Side-chain requirements of a minibinder against a CheW-like domain

The target is a CheW-like domain-containing protein from a Deltaproteobacteria bacterium. Its binding site spans strands, loops and helices, mixing aromatic and aliphatic side chains with charged ones.

Target sequence: MRVIGFSRYGIDVYLPIEIVEGIYPEETVYRYPELSDRLFGLVFLNGEVIPVVDIRSVVAQEFVFASIDSYVNRCSLVVAESQNCAMAFVYDSLKDIVDRENLEGVSNLTREGIKNITEGGAFFVENVELLEDIISGVKTDRNRFQEIFLCPEKY

Starting design: MSRKRRGRKRSEPQYNLLLDILENMDEVIKQLEKRREQLERRGRERSKEREKRIERRLNVAEVFKKAIEKLVEEYEEEEEEQ

Co-folded model of the target and the binder:
């Protein structure tokens, strides 16, 4: 299986190339922390609105975004789609396309394992629909949404 | 878009940003609805997957739009109390 990797704050993420819609090195991302504690922002791309995720908020249960100075940022994005669910990942740097079997020390990101992952490391993300609950769980309340971790069947 | 520019007199950049996001959301929803209508008129079995994709995109856009509208309403209520 061919995968493409990217890095964010020292966390490596690998995706099947089949689910990568595109790589966009400079896009305008609207950051609005009041929408969700777990969502990095929104991007308008190809006539659609796509949620932008920072892998830190997925793999680190206690991660919260610091106070931000700007609600509009230019970001590098990998956009992926599986099962009609689209997600953009903000990245710092890209890695090579490699075979999945040649990767060492890479953990599979699953609904079961999300809460047990510590900061740092390398993760394989087979699909993006396991992150869909960030989109569906957006609240207008200003309460914290710690249940927006992407394992709703555990409740 | 006939409903607004009311926020252009507000001094807060954050409020004006929310209004701009809502304009973008309205345009996205309009275009997605147009694409859905075109696929429904063709009535082809192959179109069912594309229709599901468009429905999911509409749901995402509507969820975010509703959340942002509530933030706009909160800003407008605070301004009226001052």
């Amino acid at each position: 299986m061919r995968v493409i990797g990217f890095s964010r704050y020292g966390i490596d993420v690998y995706l099947p190339i089949e689910i990568v819609e595109g790589i966009y090195p400079e896009e305008t991302v609207y950051r609005y922390p009041e929408l969700s504690d777990r969502l990095f922002g929104l991007v308008f791309l190809n006539g659609e609105v796509i949620p932008v995720v920072d892998i830190r908020s997925v793999v680190a249960q206690e991660f919260v975004f610091a106070s931000i100075d700007s609600y509009v940022n230019r970001c590098s994005l990998v956009v992926a789609e599986s099962q009609n669910c689209a997600m953009a990942f903000v990245y710092d740097s890209l890695k090579d396309i490699v075979d999945r079997e040649n990767l060492e020390g890479v953990s599979n990101l699953t609904r079961e394992g999300i809460k047990n992952i510590t900061e740092g490391g390398a993760f394989f993300v087979e699909n993006v629909e396991l992150l869909e609950d960030i989109i569906s769980g957006v609240k207008t309340d200003r309460n914290r949404f710690q249940e927006i971790f992407l394992c709703p069947e555990k409740y | 878009m006939s409903r607004k520019r009311r926020g252009r007199k507000r001094s807060e950049p954050q409020y004006n940003l929310l209004l701009d996001i809502l304009e973008n959301m309205d345009e996205v929803i309009k275009q997605l609805e147009k694409r859905r209508e075109q696929l429904e008129r063709r009535g082809r079995e192959r179109s069912k997957e594309r229709e599901k994709r468009i429905e999911r995109r509409l749901n995402v856009a509507e969820v975010f739009k509703k959340a942002i509208e509530k933030l706009v309403e909160e800003y407008e209520e605070e301004e009226e109390e001052q």

The 82-residue minibinder meets this site with two helices. Helix 1 lies along target Tyr30, Tyr32, Phe44 and Tyr71, while helix 2 runs from target Glu48, Glu81 and Asn84 towards Leu35 and Leu42. All structures and binding changes here come from computer prediction, with none measured in the laboratory. Each step mutates the binder and is compared with the baseline, the best design up to that point.

The first step, Q14M+R57Y, has a strongly negative predicted effect. In the starting design, binder Gln14 hydrogen-bonds to target Tyr71, and binder Arg57 forms salt bridges with target Glu48 and Glu81. The variant cannot be placed reliably, so its contacts are unknown. Losing these polar links is a plausible cause, since methionine hydrogen-bonds poorly and tyrosine lacks the positive charge.

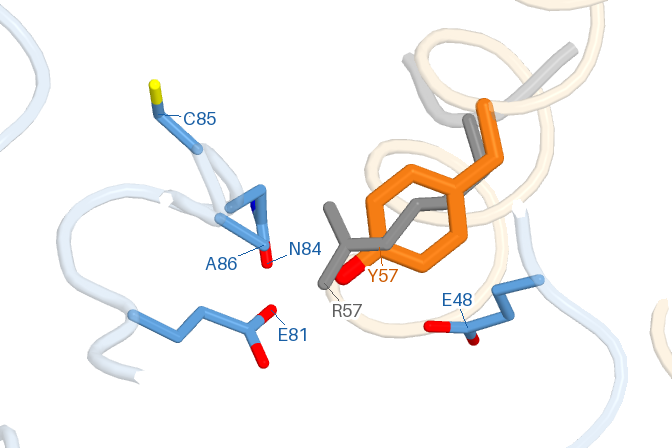
R57Y laid onto the earlier pose near target Glu48, Glu81 and Asn84, with the old side chain gray, the new one orange and target residues blue. These views use one predicted model apiece and draw its polar contacts as dashes; the text follows the consensus of the predictions, so the two can differ.

With M25Q+R35Q, the modelled interface deteriorates sharply, and no dependable pose emerges. In the baseline, binder Met25 rests on target Phe44 and Val49, whereas binder Arg35 has no lasting contact. A polar amide probably suits that hydrophobic patch poorly, although the two mutations are not separated.

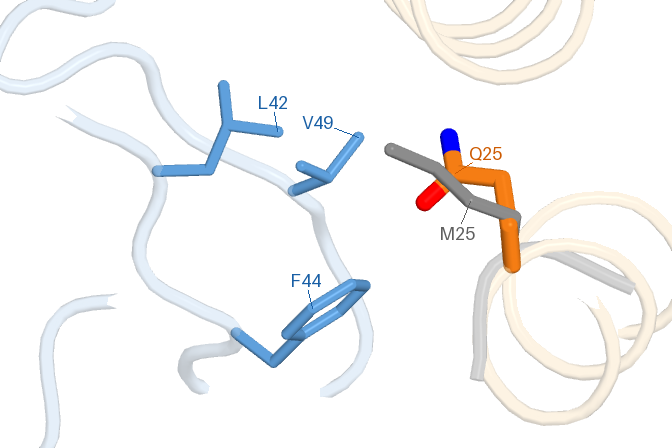
M25Q laid onto the earlier pose beside target Leu42, Phe44 and Val49.

N59R+K70E scores above the starting design and becomes the baseline. On helix 2, Lys70 lies against target Thr140, while its replacement Glu70 forms a salt bridge with target Arg144. Binder Arg59 only grazes target Cys151 and Pro152, and binder Val63 gains contact with target Ile148. The new charge pair may help, but it does not persist in every later model.

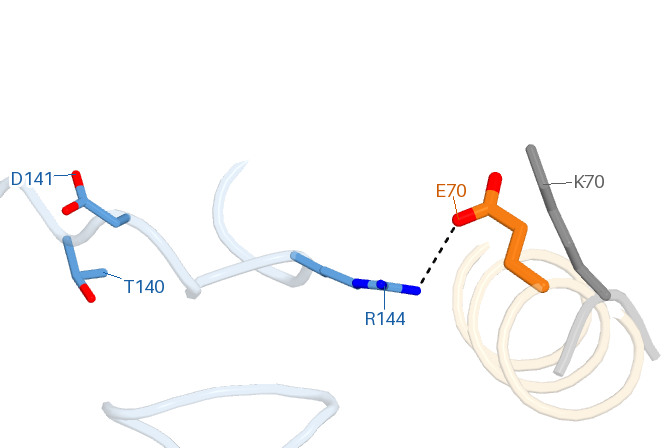
K70E with target Thr140, Asp141 and Arg144.

Q14W+I21F+R35N is predicted to bind much more weakly. Binder Trp14 still touches target Tyr71 but lacks the backbone hydrogen bond to target Tyr32 seen with glutamine. Binder Phe21 adds target Leu42 to the aromatic neighbours of isoleucine, and binder Asn35 loses a faint contact with target Asn46. The larger rings may crowd helix 1, as binder Leu17 also leaves target Tyr32.

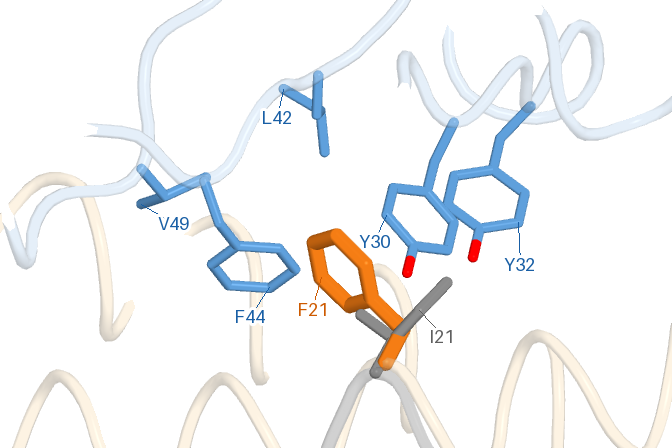
I21F among target Tyr30, Tyr32, Leu42 and Phe44.

For L17H+L71F the predicted effect is positive, and both mutations are carried forward. Binder His17 gives up leucine's contacts with target Tyr32 and Val72, stays against Tyr30 and Tyr71, and hydrogen-bonds to the backbone of target Arg31. Binder Phe71 keeps target Glu34 and Leu35 and adds Tyr32 and Arg142. Either gain could matter: histidine can both pack and hydrogen-bond, and a phenyl ring suits aromatic and arginine neighbours.

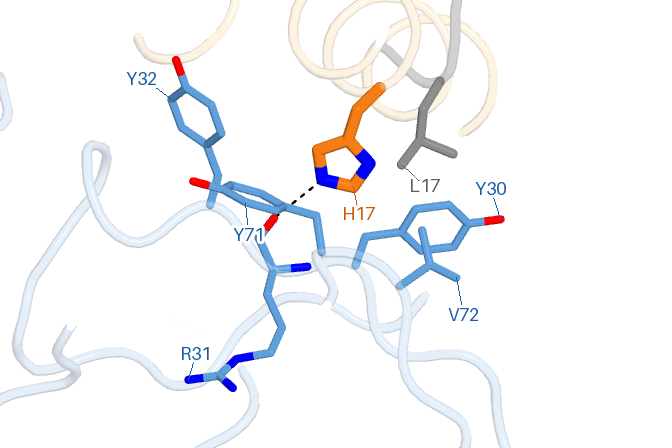
L17H with target Tyr30, Arg31, Tyr32, Tyr71 and Val72.

The next step, M25F+R56E+V63I, scores below this baseline. Binder Arg56 forms a salt bridge with target Glu132 and hydrogen-bonds to the backbone of target Asn84; Glu56 loses both and brings its negative charge close to Glu132. Repulsion is the likeliest explanation, though it is not isolated. Binder Phe25 extends methionine's contacts to target Leu42, and binder Ile63 merely brushes target Ile135 and Lys139.

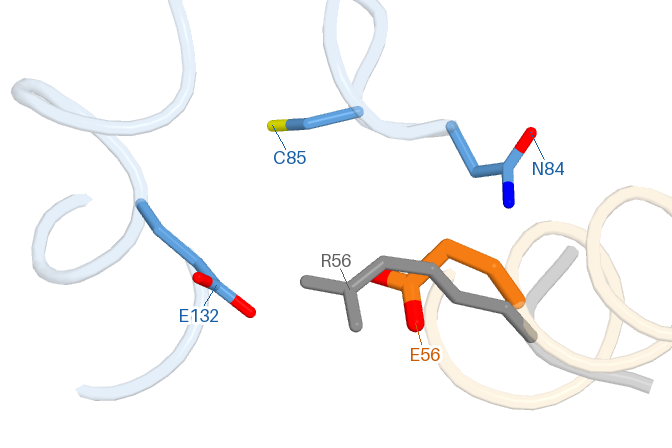
R56E beside target Asn84, Cys85 and Glu132.

F64Y+Y75K makes the modelled interface far worse. Binder Phe64 sits among target Leu35, Leu42 and Val49, whereas Tyr64 keeps only Leu42 of these and meets Phe145. Its hydroxyl may be unwelcome in such nonpolar surroundings. Binder Lys75 loses tyrosine's marginal contact with target Tyr32, and binder His17, Ile68 and Phe71 each lose a packing partner.

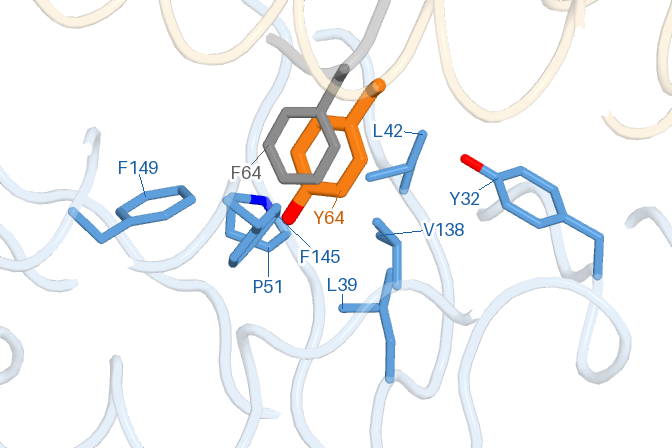
F64Y among target Tyr32, Leu39, Leu42, Phe145 and Phe149.

A large predicted loss follows A61L+F71W. In the baseline, binder Ala61 lies against target Val49, and binder Phe71 fits among target Tyr32, Glu34, Leu35 and Arg142. Both mutations add bulk where the chains already touch, which suggests overfilling, but the variant's pose is too uncertain to confirm this.

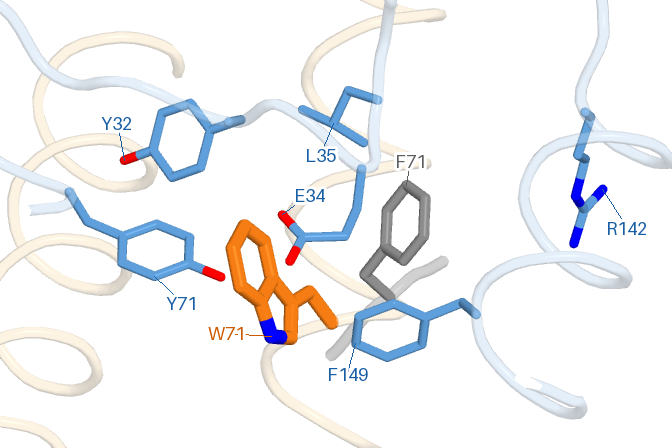
F71W with target Tyr32, Glu34, Leu35 and Arg142.

R57Y+F71E scores far below the baseline, and the binder shifts on the target. Binder Tyr57 trades the salt bridges to target Glu48 and Glu81 for contacts with Val49, Pro51 and Ala86. Binder Glu71 hydrogen-bonds to target Tyr32 and pairs with Arg144, but loses the ring's packing on Glu34, Leu35 and Arg142. The new contacts apparently do not make up for the old, and both variants containing Tyr57 fare badly.

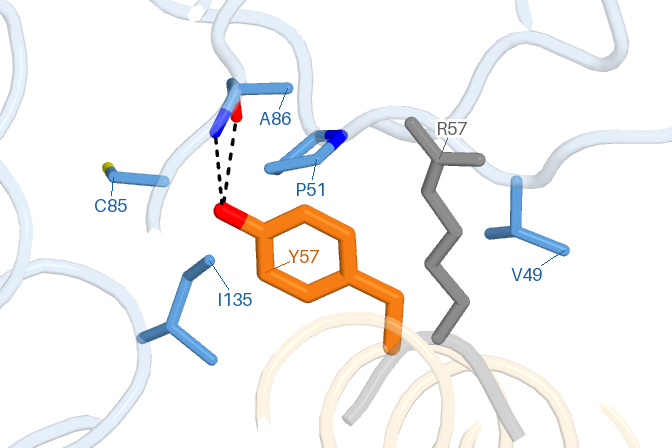
R57Y near target Val49, Pro51 and Ala86, with the old binder laid onto the new pose.

The predicted effect of K9I+N24L is strongly negative. Binder Ile9, in a loop, makes glancing contact with target Tyr32 where lysine has no steady partner. On helix 1, Leu24 retains asparagine's contact with target Phe44 and adds Tyr30. These contacts offer no evident reason for the decline.

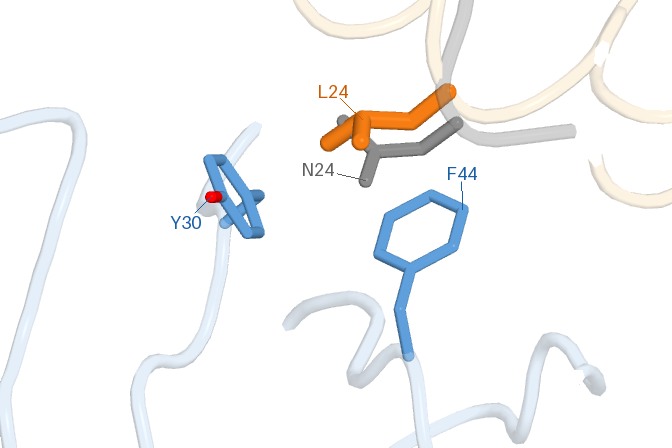
N24L beside target Tyr30 and Phe44.

I21V+R56K is predicted to bind more weakly, despite two conservative mutations. Binder Lys56 keeps the salt bridge to target Glu132 but not arginine's hydrogen bond to the Asn84 backbone. Binder Val21 touches target Tyr32 and Phe44 as well as Tyr30, yet the pose shifts and binder His17 leaves target Tyr30, Arg31 and Tyr71. Side-chain shape may therefore matter even when charge and hydrophobicity are preserved.

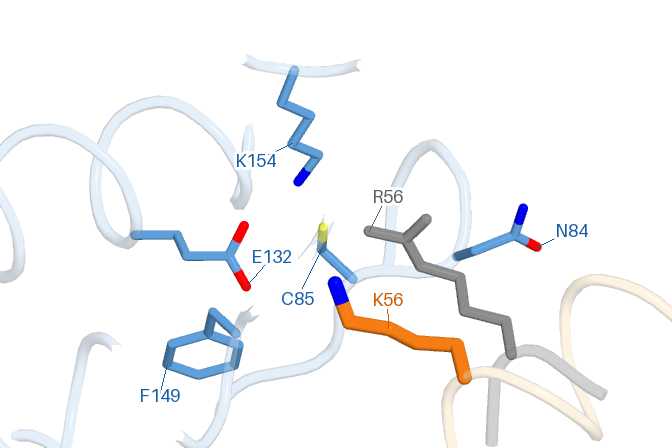
R56K with target Asn84, Cys85 and Glu132.

Under I21M+V63R, the modelled interface deteriorates markedly. Binder Met21 touches target Tyr30 just as isoleucine does, and binder Arg63 reaches target Ile148, where valine has no steady contact in this baseline. Binder Ile68 comes away from target Leu35, but that alone hardly explains so large a drop.

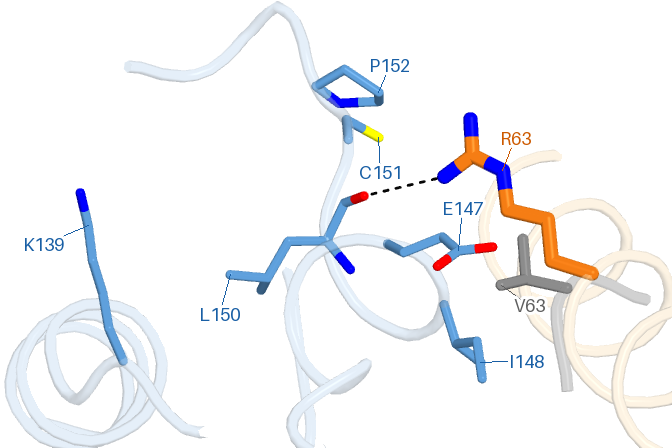
V63R near target Lys139, Glu147 and Ile148.

I21T+L32I also scores well below the baseline. Binder Thr21 exchanges packing on target Tyr30 for packing and a hydrogen bond with Tyr32, while binder Phe71 loses that same tyrosine. Binder Ile32, like leucine, scarcely reaches target Gly47. Variants with phenylalanine, valine, methionine or threonine at binder position 21 all lose ground, suggesting that isoleucine fits particularly well, although each carries other mutations.

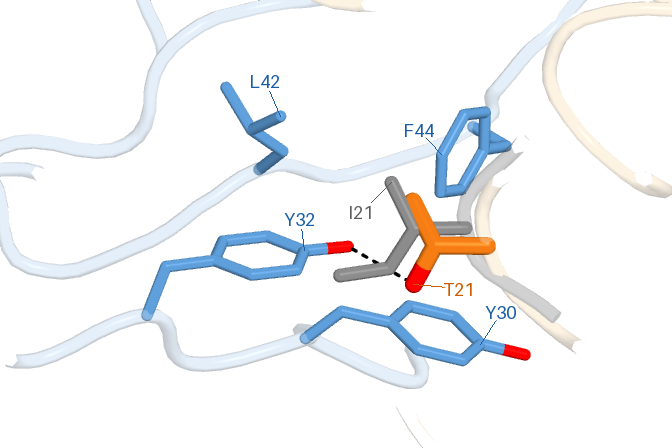
I21T among target Tyr30, Tyr32, Leu42 and Phe44.

With L18I+R56T, predicted binding is much weaker. Binder Ile18 stays on target Tyr32, but the short, neutral Thr56 loses the salt bridge to target Glu132 and only skims Asn84. Binder His17 also loses its hydrogen bond to target Arg31. As with glutamate and lysine, the result is consistent with position 56 needing arginine's combination of reach, charge and hydrogen bonding.

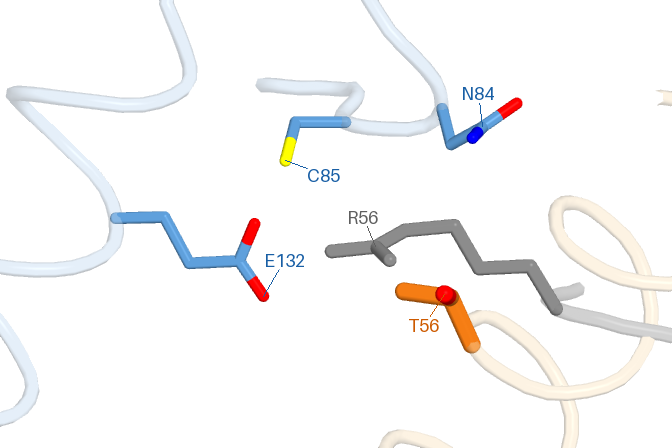
R56T beside target Asn84, Cys85 and Glu132.

L18I+F64H has a negative predicted effect and shifts the pose. Binder Ile18 now meets target Pro33 instead of Tyr32. Binder His64 hydrogen-bonds to target Tyr32 and touches Leu42 and Ile148, but gives up Leu35 and Val49. Together with the tyrosine variant, this suggests that the pocket prefers a wholly nonpolar ring.

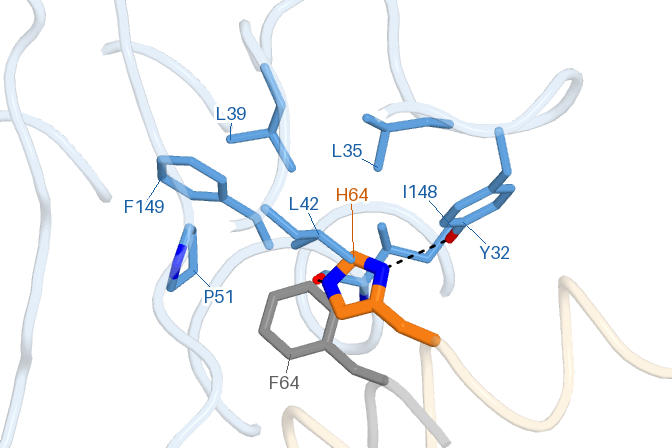
F64H among target Tyr32, Leu35, Leu42 and Ile148.

With N24H+M25L+V63I, the modelled interface improves, and all three mutations are kept. Binder His24 retains target Phe44 and both packs against and hydrogen-bonds to Tyr30, a bond that leucine cannot offer here. Binder Leu25 preserves methionine's contacts with target Phe44 and Val49, and binder Ile63 settles against target Ile148. V63I also appears in an earlier, lower-scoring variant, so no single mutation can be credited.

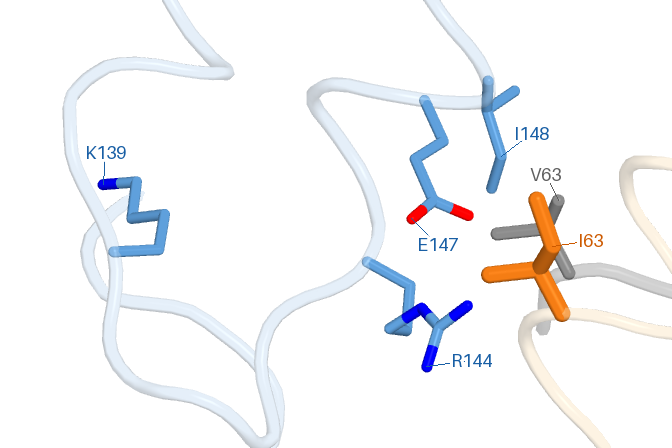
V63I with target Lys139, Arg144, Glu147 and Ile148.

This variant is the best overall, carrying L17H+N24H+M25L+N59R+V63I+K70E+L71F. It scores far above the starting design, and its interface is predicted with confidence.

Final design: MSRKRRGRKRSEPQYNHLLDILEHLDEVIKQLEKRREQLERRGRERSKEREKRIERRLRVAEIFKKAIEEFVEEYEEEEEEQ

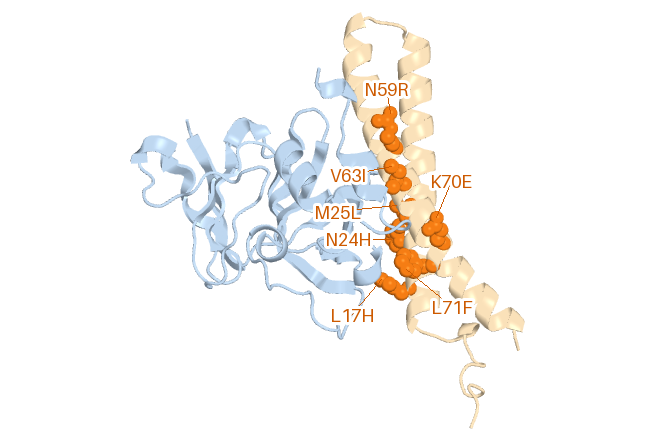
The final complex, with the target pale blue, the binder pale orange and side chains that differ from the start as orange spheres.

The predictions favor a binder that matches three regions of this target, with the caveat that every preference is inferred from combined mutations. Along helix 1, they favor Gln14, His17 and His24, which pack and hydrogen-bond around target Tyr30, Arg31 and Tyr71. Aliphatic residues complete this face, with Leu18 on target Tyr32, Ile21 on Tyr30, and Leu25 and Val28 on Phe44.

Early in helix 2, they favor arginines: Arg53 and Arg57 against target Glu48 and Glu81, and Arg56 against target Glu132 and Asn84. Further along, they favor nonpolar packing, with Val60 and Ile63 on target Ile148, Phe64 among Leu39, Leu42, Val49 and Phe145, Ile68 on Leu35, and Phe71 between Tyr32 and Arg142. Glutamates at binder positions 70 and 74 can pair with target Arg144 and Arg142, respectively.

The predictions argue against replacing binder Gln14, Ile21, Arg56 or Arg57, placing polar groups at binder positions 25 or 64, enlarging Ala61 and Phe71 together, or exchanging the ring at position 71 for a charge. Added contacts alone are a poor guide, as several variants gain them and still score lower.